Side-chain swaps in a nanobody modelled against Cmr5

The target was the CRISPR type III-B/RAMP module-associated protein Cmr5, from Bacillota.

Target sequence: MKQVCEKENNKTKTEYRALVRSLPSMIQTNGFAAVIAFLYAKRLKNTPHQKVYQTIFDWLKQQGILNSSDKEFIEAVTKQNRDGYKRMTWETMSLLDWLKRFAEGMIEVEPIKRQEAE

Starting nanobody, numbered sequentially along the chain: QVQLQESGGGLVQPGGSLRLSCAASGFTSGIYIMSWVRQAPGEGREWVSSIMTNTGFAYYDDSVKGRFTIARDNVKNTLYLLMDSLKSDDTAVYYCTTERFLGGSRGEELVWGQGTQVTVSS

Predicted structure:
């Protein structure tokens, strides 16, 4: 039982890593809205796609690009004007670069003494 | 401002177990990675384990995989490191860290705790 659970978790993490690696180029090639639709189509049957879909939605709401009251990400994307669409794309690309670093496994970081160096 | 305080370190015999805690305060909205990093005397810092708060995904250095477990209590905002089958090589100061993404132009915010000593000795 524990071994089966660990195997499922490792498979899911591997798929998450692959997805996060591939999304930036998919956005550049196919556009942001198409990528969000791709994630939406797979979100009910695949945990990594739902996790990334929700992560991007939450991030864009936090940035004020999407309204915090928006309930459906795919609908919120279609309501954006040209400037909002550009902002969504840029913020999402930036987020994915950061997530990619984590998905590759964290590398040792030099400590900043006692949080005084902010 | 995020603040981190580690506890739970101590002296333990080889093969023993220990649970480290990291009390976190001052979290704002955002996506955080929480990590354990250790430093043995006279050595560089070694990444041990990380967990992403929004997905719960955890990652481990190969040297501790299968022996250590990182866990987070979402209610208490407390990070744990459950250490089993401890070896003398695990002797180090263990630090809790957090990293928060601030956005593409602003980078990341990285915060460290003050550390807790773990000594594995017969």
């Amino acid at each position: 039982m524990k071994q089966v659970c660990e195997k499922e978790n490792n498979k899911t993490k591997t798929e998450y890593r692959a997805l996060v690696r591939s999304l930036p180029s998919m956005i550049q090639t196919n556009g942001f809205a198409a990528v969000i639709a791709f994630l939406y189509a797979k979100r009910l049957k695949n945990t990594p796609h739902q996790k990334v879909y929700q992560t991007i939605f939450d991030w864009l709401k936090q940035q004020g690009i999407l309204n915090s009251s928006d309930k459906e990400f795919i609908e919120a994307v279609t309501k954006q004007n040209r400037d909002g669409y550009k902002r969504m794309t840029w913020e999402t690309m930036s987020l994915l670069d950061w997530l990619k670093r984590f998905a590759e496994g964290m590398i040792e970081v030099e400590p900043i003494k006692r949080q005084e160096a902010e | 401002q995020v603040q981190l305080q580690e506890s739970g370190g101590g002296l333990v015999q080889p093969g023993g177990s220990l649970r480290l805690s990291c009390a976190a305060s001052g979290f704002t909205s955002g996506i955080y990675i929480m990590s354990w990093v250790r430093q043995a005397p006279g050595e560089g810092r070694e990444w041990v384990s990380s967990i992403m708060t929004n997905t719960g995904f955890a990652y481990y250095d190969d040297s501790v995989k299968g022996r250590f477990t990182i866990a987070r209590d979402n209610v208490k905002n407390t990070l744990y490191l459950l250490m089993d089958s401890l070896k003398s090589d695990d002797t180090a100061v263990y630090y809790c860290t957090t990293e928060r993404f601030l956005g593409g132009s602003r980078g990341e915010e990285l915060v460290w705790g003050q550390g807790t000593q773990v000594t594995v000795s017969s």

All structures and effects described here came from computational prediction rather than measurement, and real binding may differ.

The first candidate carried Tyr59Trp in the binder's CDR2, where tyrosine lay against the target's Lys13 and Phe102. Computed binding fell sharply, and the starting design remained the parent, meaning the best design so far and the basis for the next swap. The variant could not be placed reliably on the target. Tryptophan's double ring may have been too broad for the space that tyrosine occupied.

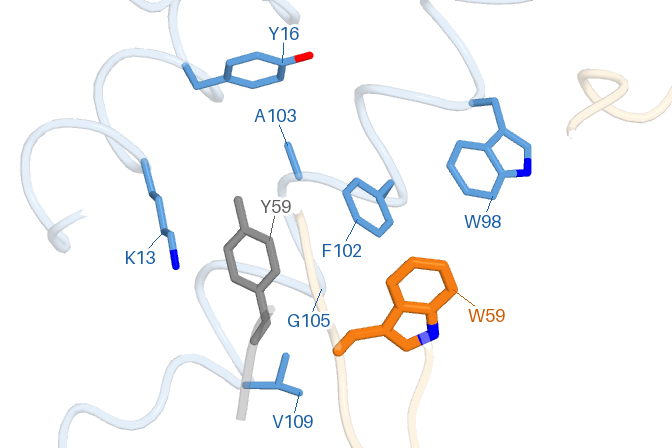
Tyr59Trp is shown near target Lys13, Tyr16 and Phe102, with the old side chain gray, the new one orange and the target's residues blue. Dashes in these pictures mark polar contacts in a single prediction; a bond that most other predictions lack is treated as absent in the text.

Thr55Gln changed a CDR2 threonine that rested on the target's Lys51. The modelled interaction got weaker, and the swap was dropped. No dependable structure of the complex emerged, but a long, flexible glutamine plausibly fitted this spot less well than the compact threonine.

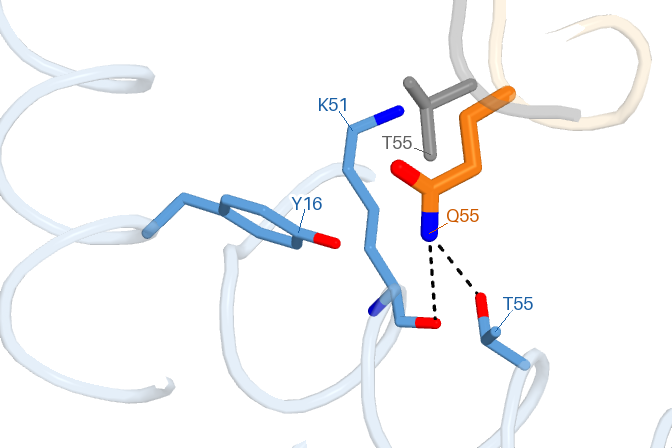
Binder swap Thr55Gln is shown with the target's Tyr16, Lys51 and Thr55.

In CDR1, Ile31Leu replaced an isoleucine that touched the target's Trp59 and Trp98. Computed binding went up, and this candidate became the parent. Leucine kept both tryptophan contacts and also reached target Thr55 and Leu95, while binder Met52 gained a contact with Trp98. The two isomers differ in where they branch, so the benefit probably came from a shape better matched to this largely hydrophobic patch.

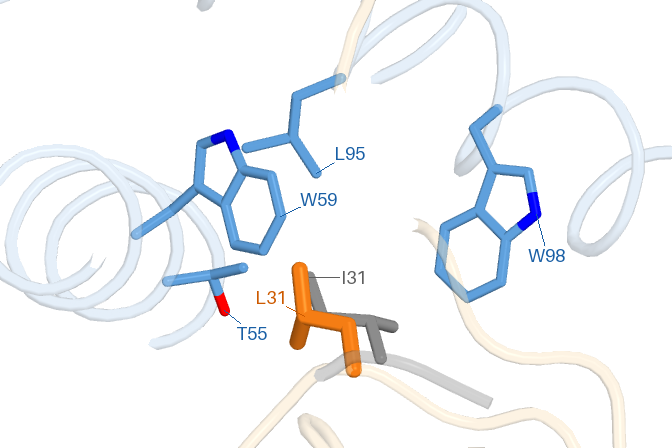
Ile31Leu is shown among target Thr55, Trp59, Leu95 and Trp98.

Leu31Phe then put an aromatic ring where leucine met the target's Thr55, Trp59, Leu95 and Trp98. The modelled interaction became much weaker, so leucine stayed. The prediction gave no trustworthy placement. Taken together, the three residues tried here suggested room for a medium aliphatic side chain but not for a larger, rigid ring.

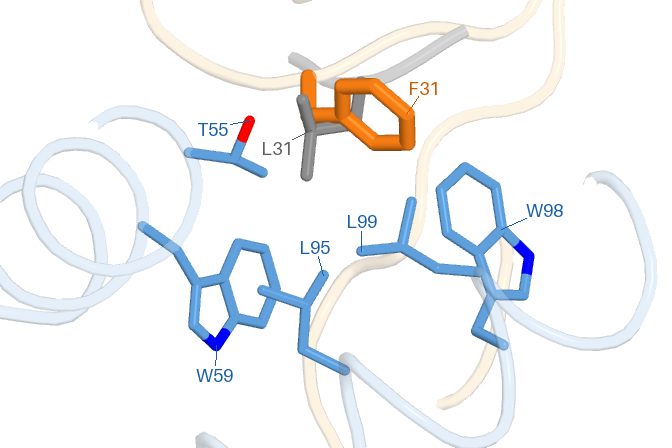
Leu31Phe is shown with target Thr55, Trp59, Leu95, Trp98 and Leu99.

Gly104Ala added a methyl group in CDR3, at a glycine whose backbone formed hydrogen bonds with the target's Glu91 and Ser94. Computed binding rose, and the swap was carried forward. Alanine retained the backbone bond to Glu91, though not the one to Ser94, and packed against target Trp90 and Glu91. The nanobody shifted, bringing its Trp47 onto target Gly105 and its Phe57 onto target Phe102, while its Ser29 lost a backbone hydrogen bond to target Gln62. The added packing, a less flexible loop or the shift itself could have supplied the gain.

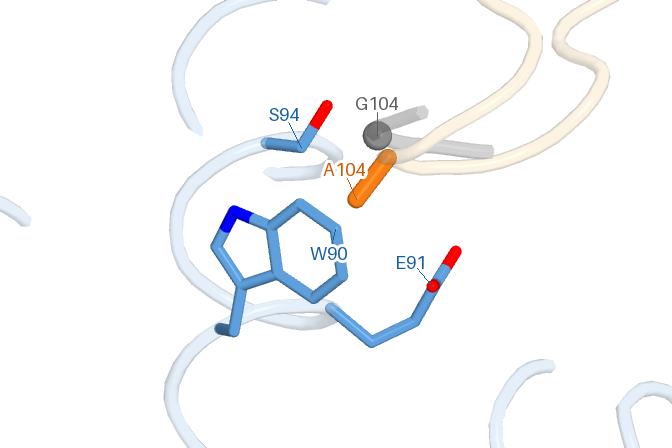
Gly104Ala is shown beside target Trp90, Glu91 and Ser94.

The next candidate combined Phe57Trp in CDR2 with Gly103Tyr in CDR3. The phenylalanine had contacted target Thr12, Lys13, Tyr16, Lys51 and Phe102, whereas the glycine only grazed target Trp59, Glu91 and Ser94. Computed binding dropped steeply, and neither swap was kept. The arrangement of the complex was left uncertain. Both swaps added bulk and might have crowded the interface, but their effects could not be separated.

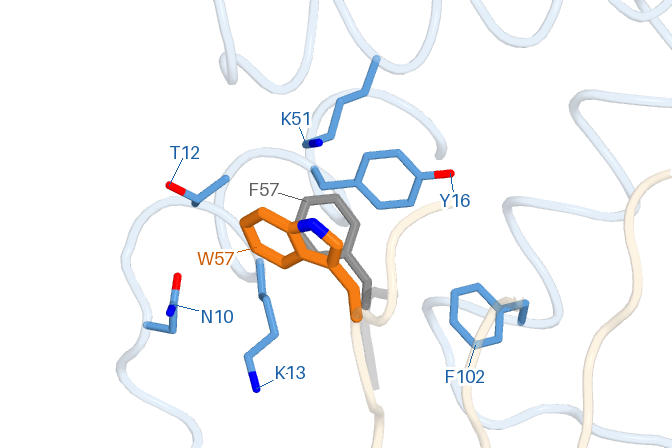
Phe57Trp, with the variant overlaid on the parent's pose, is shown near target Thr12, Lys13, Tyr16, Lys51 and Phe102.

Ala104His altered the CDR3 alanine that lay against target Trp90 and Glu91 and bonded to Glu91 through its backbone. The result was a far weaker modelled interaction, and alanine was retained. Histidine kept the Trp90 contact and the backbone bond and added a hydrogen bond to target Ser94, but no longer packed against Glu91. Although binder Glu99 gained packing with target Trp98, binder Trp47, Phe57 and Tyr59 lost contacts with target Gly105, Phe102 and Ala103, respectively. Accommodating the ring seemed to cost more across the interface than a local hydrogen bond could repay.

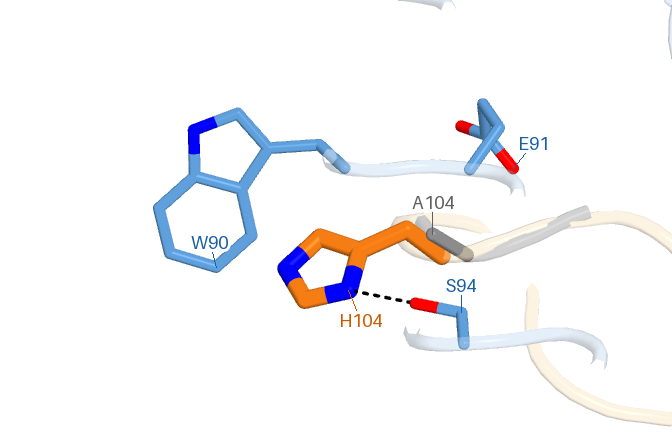
Ala104His is shown with target Trp90, Glu91 and Ser94.

Ser29Ile changed a CDR1 serine that made only glancing contact with the target's Gln62. Computed binding went down a long way, leaving the parent unchanged. The variant had no reliable placement, and so slight an original contact did not explain the loss. A branched hydrophobic residue may have disturbed the loop's shape.

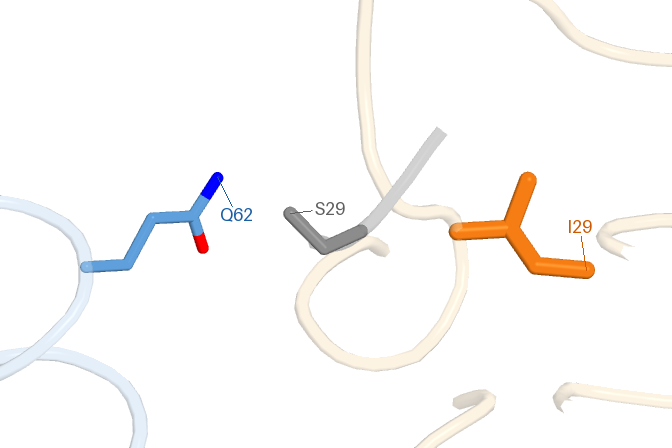
Ser29Ile is shown next to target Gln62.

Glu108Asp shortened a glutamate in the binder's CDR3 that leaned on target Trp98 and formed a salt bridge with target Arg101. The modelled interaction weakened greatly, and the swap was discarded. Aspartate preserved the salt bridge but lost the tryptophan contact. Charge alone was apparently not enough, and glutamate's extra methylene probably allowed it to pack and pair at once.

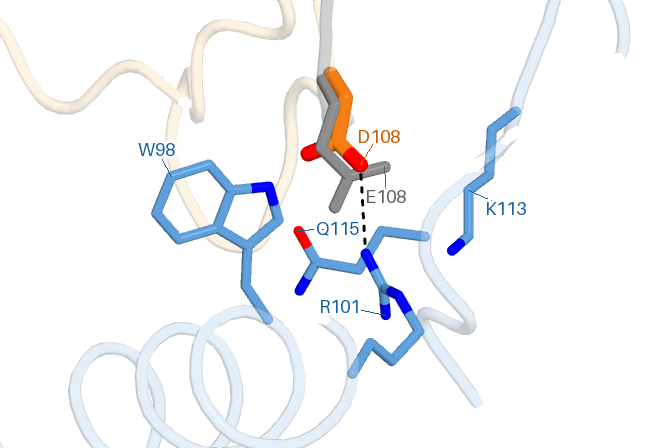
Binder swap Glu108Asp is shown with target Trp98, Arg101, Lys113 and Gln115.

Further along CDR3, Leu110Trp replaced a leucine that touched the target's own Glu108 and Pro111. Computed binding stayed about level, and the parent kept its leucine. Tryptophan contacted target Glu108 and Glu110, and binder Glu99 gained packing against target Trp98. This site near the target's C-terminal end seemed to tolerate a large ring, trading one contact for another without a clear benefit.

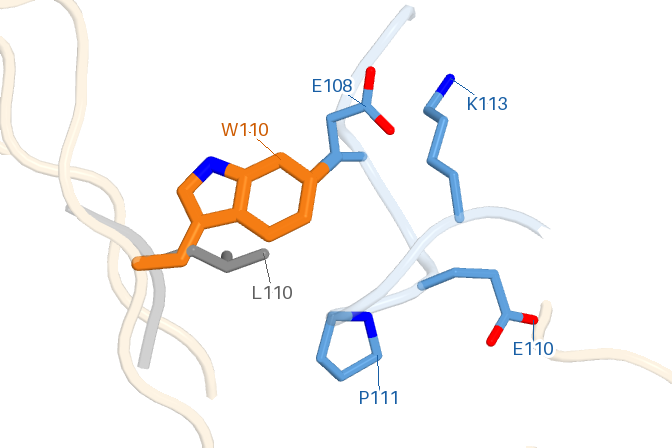
Leu110Trp is shown near the target's Glu108, Glu110, Pro111 and Lys113.

Ala104Pro returned to the CDR3 alanine, with its packing against target Trp90 and Glu91 and its backbone bond to Glu91. Computed binding went down, and alanine stayed. Proline touched Trp90, Glu91 and Ser94, but the hydrogen bond was gone. As the nanobody moved, its Thr55 and Tyr59 gained contacts with target Tyr16 and Met106, while its Val37 left target Val109 and its Trp47 left target Gly105 and Ile107. Proline has no backbone amide hydrogen and restricts loop geometry, either of which could have contributed.

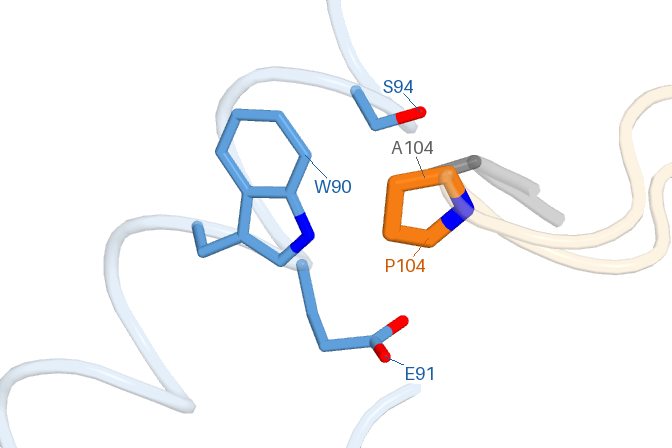
Ala104Pro is shown against target Trp90, Glu91 and Ser94.

Another candidate paired Glu99Asn with Ala104Gly, both in CDR3. The glutamate had made a hydrogen bond to target Trp98 and a salt bridge with target Arg101, and the alanine had rested on Trp90 and Glu91. Together the swaps weakened the modelled interaction, and both were set aside. Asparagine kept the hydrogen bond and touched target Phe102 but lost the salt bridge, while glycine held only the backbone bond to Glu91. The binder shifted, gaining CDR2 contacts with target Tyr16 and Thr55 and losing others with target Phe102, Gly105 and Val109. Glycine had already fared worse than alanine here, so the decline could not be assigned to the missing salt bridge.

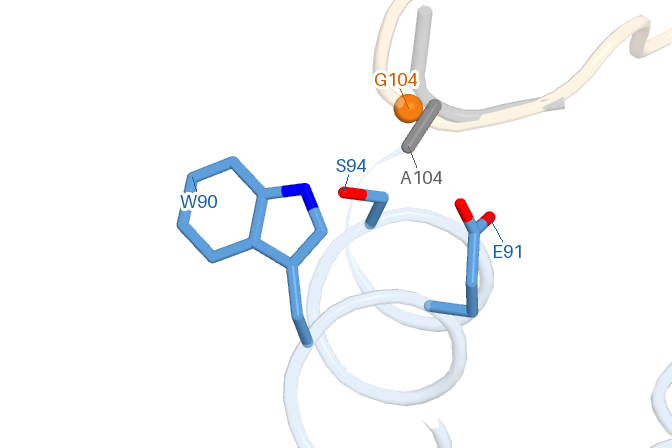
Ala104Gly is shown alongside target Trp90, Glu91 and Ser94.

Phe101Met exchanged a CDR3 ring that sat among the target's Trp59, Ser94, Leu95 and Trp98. Computed binding fell far below that of the parent, which was retained. Methionine reached the same residues except Leu95, and the pose changed. Binder Glu99 gained packing with Trp98, but binder Trp47, Met52 and Phe57 lost contacts with target Ile107, Trp98 and Thr12, respectively. A flat ring probably filled this site and steadied the wider interface in a way that a flexible chain could not.

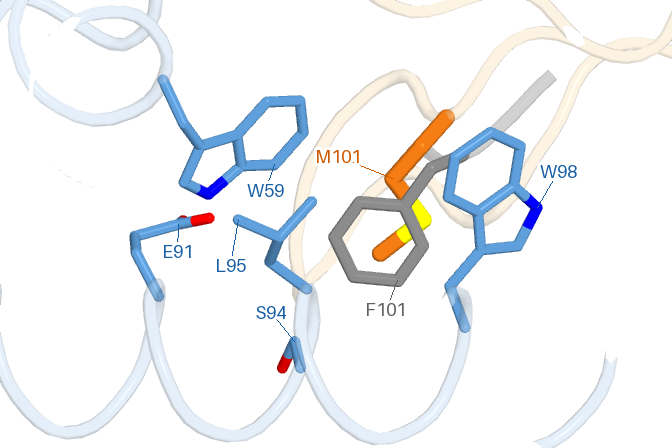
Phe101Met is shown among target Trp59, Glu91, Ser94, Leu95 and Trp98.

Gly103Glu gave a side chain to the CDR3 glycine that brushed target Trp59, Glu91 and Ser94. The modelled interaction was much weaker, and glycine remained. No convincing bound arrangement was found. Limited space was one possible cause, perhaps compounded by repulsion from the target's Glu91.

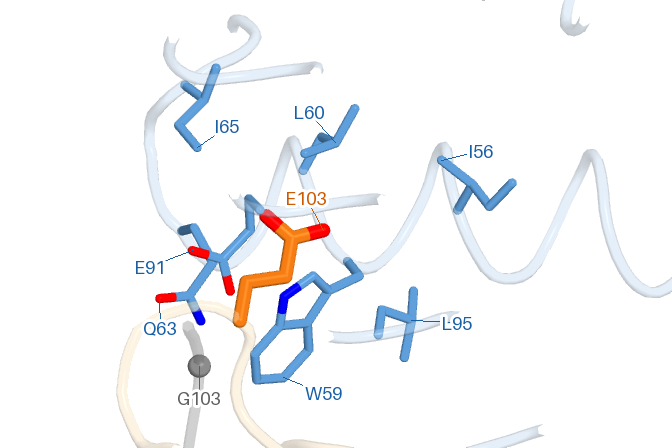
Gly103Glu, with the variant superimposed on the parent's pose, is shown near target Trp59, Gln63, Glu91 and Leu95.

Gly103Val placed an uncharged residue at the same lightly contacting position beside target Trp59, Glu91 and Ser94. Computed binding dropped heavily, so the parent stood. This variant also lacked a dependable pose. With both an acidic and a hydrophobic replacement faring poorly, the likelier requirement was glycine's small size or its backbone freedom.

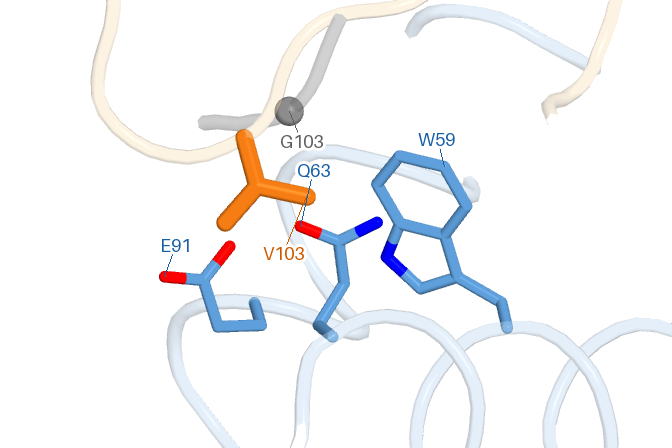
Gly103Val is shown with target Trp59, Gln63 and Glu91.

With Phe101Glu, a carboxylate took the place of the CDR3 ring that contacted target Trp59, Ser94, Leu95 and Trp98. A large fall in computed binding followed, and the swap was not kept. The new contacts could not be read with any confidence. Glutamate presumably gave up the aromatic packing while bringing a charge into mostly nonpolar surroundings.

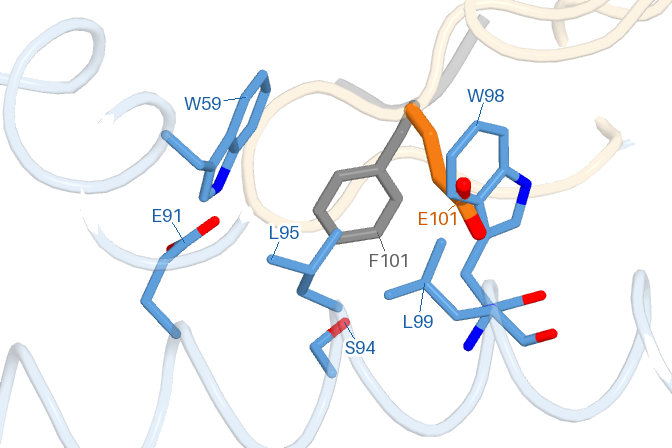
Phe101Glu, with the variant laid over the parent's pose, is shown with target Trp59, Glu91, Ser94, Leu95 and Trp98.

Met52Leu in CDR2 and Phe101Tyr in CDR3 came together in the next candidate. The methionine had touched target Trp98, Leu99 and Phe102, and the phenylalanine target Trp59, Ser94, Leu95 and Trp98. The modelled interaction got stronger, and both swaps entered the parent. Each new residue kept its predecessor's packing partners, and tyrosine added hydrogen bonds to target Glu91, Ser94 and the backbone of Leu95. Arg45 in the binder's framework also gained a contact with target Val109. A hydroxyl finding polar partners on an already well-seated ring was a plausible explanation, but neither swap was tested alone, so the credit belonged to the pair.

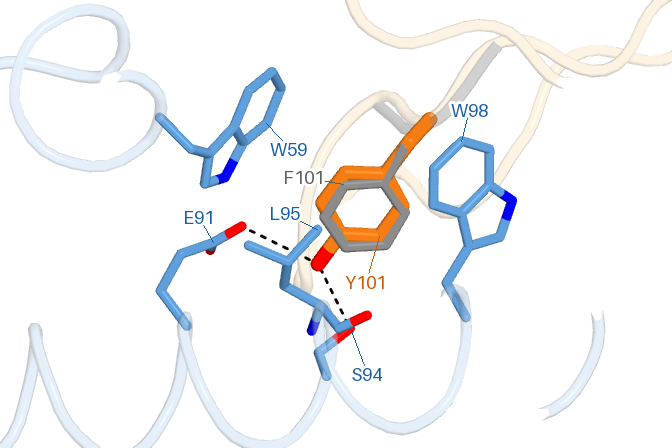
Phe101Tyr is shown among target Trp59, Glu91, Ser94, Leu95 and Trp98.

Tyr101Leu replaced that CDR3 tyrosine, which packed among target Trp59, Ser94, Leu95 and Trp98 and hydrogen-bonded to Glu91, Ser94 and Leu95. Computed binding went down sharply, and tyrosine was kept. The prediction did not settle on a reliable complex. Leucine offered neither ring nor hydroxyl, and, like methionine, it suggested that hydrophobicity alone did not satisfy this site.

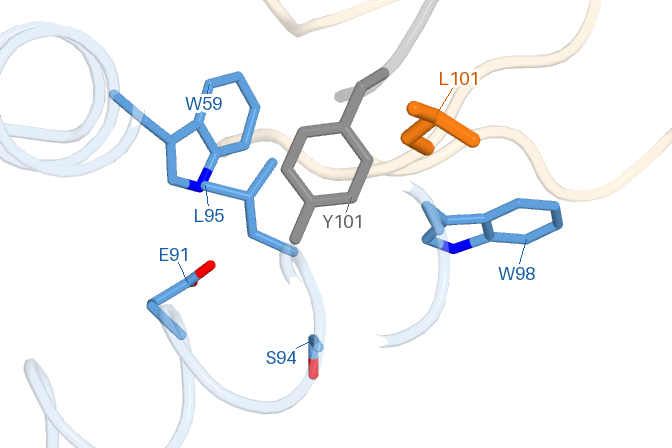
Tyr101Leu is shown with target Trp59, Glu91, Ser94, Leu95 and Trp98.

The best design of the series carried Ile31Leu, Met52Leu, Phe101Tyr and Gly104Ala. Its modelled interaction was far stronger than that of the starting nanobody, and its interface was predicted with confidence.

Final sequence: QVQLQESGGGLVQPGGSLRLSCAASGFTSGLYIMSWVRQAPGEGREWVSSILTNTGFAYYDDSVKGRFTIARDNVKNTLYLLMDSLKSDDTAVYYCTTERYLGASRGEELVWGQGTQVTVSS

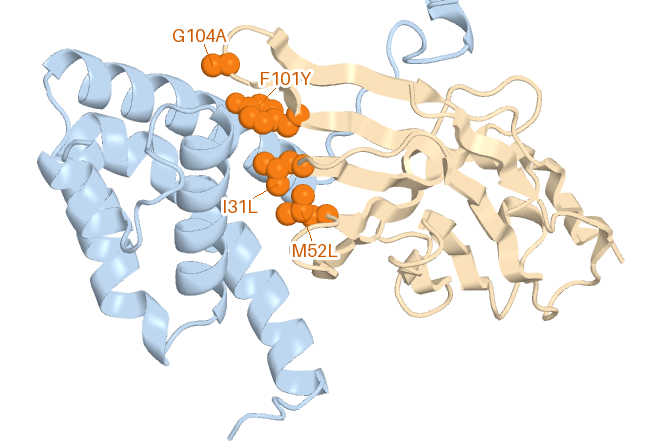
The whole final complex is shown with the target pale blue, the binder pale orange and the side chains that differ from the start as orange spheres.

Overall, the predictions favored a binder that covered the target's helical surface around Trp59, Leu95, Trp98 and Phe102 with closely fitting side chains. On the binder, this meant leucine at 31 and an aromatic ring at 101, best as tyrosine together with leucine at 52. Glycine suited 103, and alanine suited 104, where it packed against target Trp90 while keeping a backbone bond to target Glu91. Binder glutamates at 99 and 108 each engaged target Trp98 and Arg101, and the full length of glutamate appeared to matter at 108. In CDR2, Thr55, Phe57 and Tyr59 covered the region around target Lys13 and Lys51. Framework residues Val37, Arg45 and Trp47, which were never varied, met the target loop from Gly105 to Val109.

The predictions disfavored larger rings at binder positions 31, 59 and 104, isoleucine at 29, glutamine at 55, proline at 104, every side chain tried at 103 and every nonaromatic residue tried at 101. Extra bulk was tolerated at 110 but brought no gain. What they favored against this target were small refinements of shape and hydrogen bonding that left the aromatic packing in place.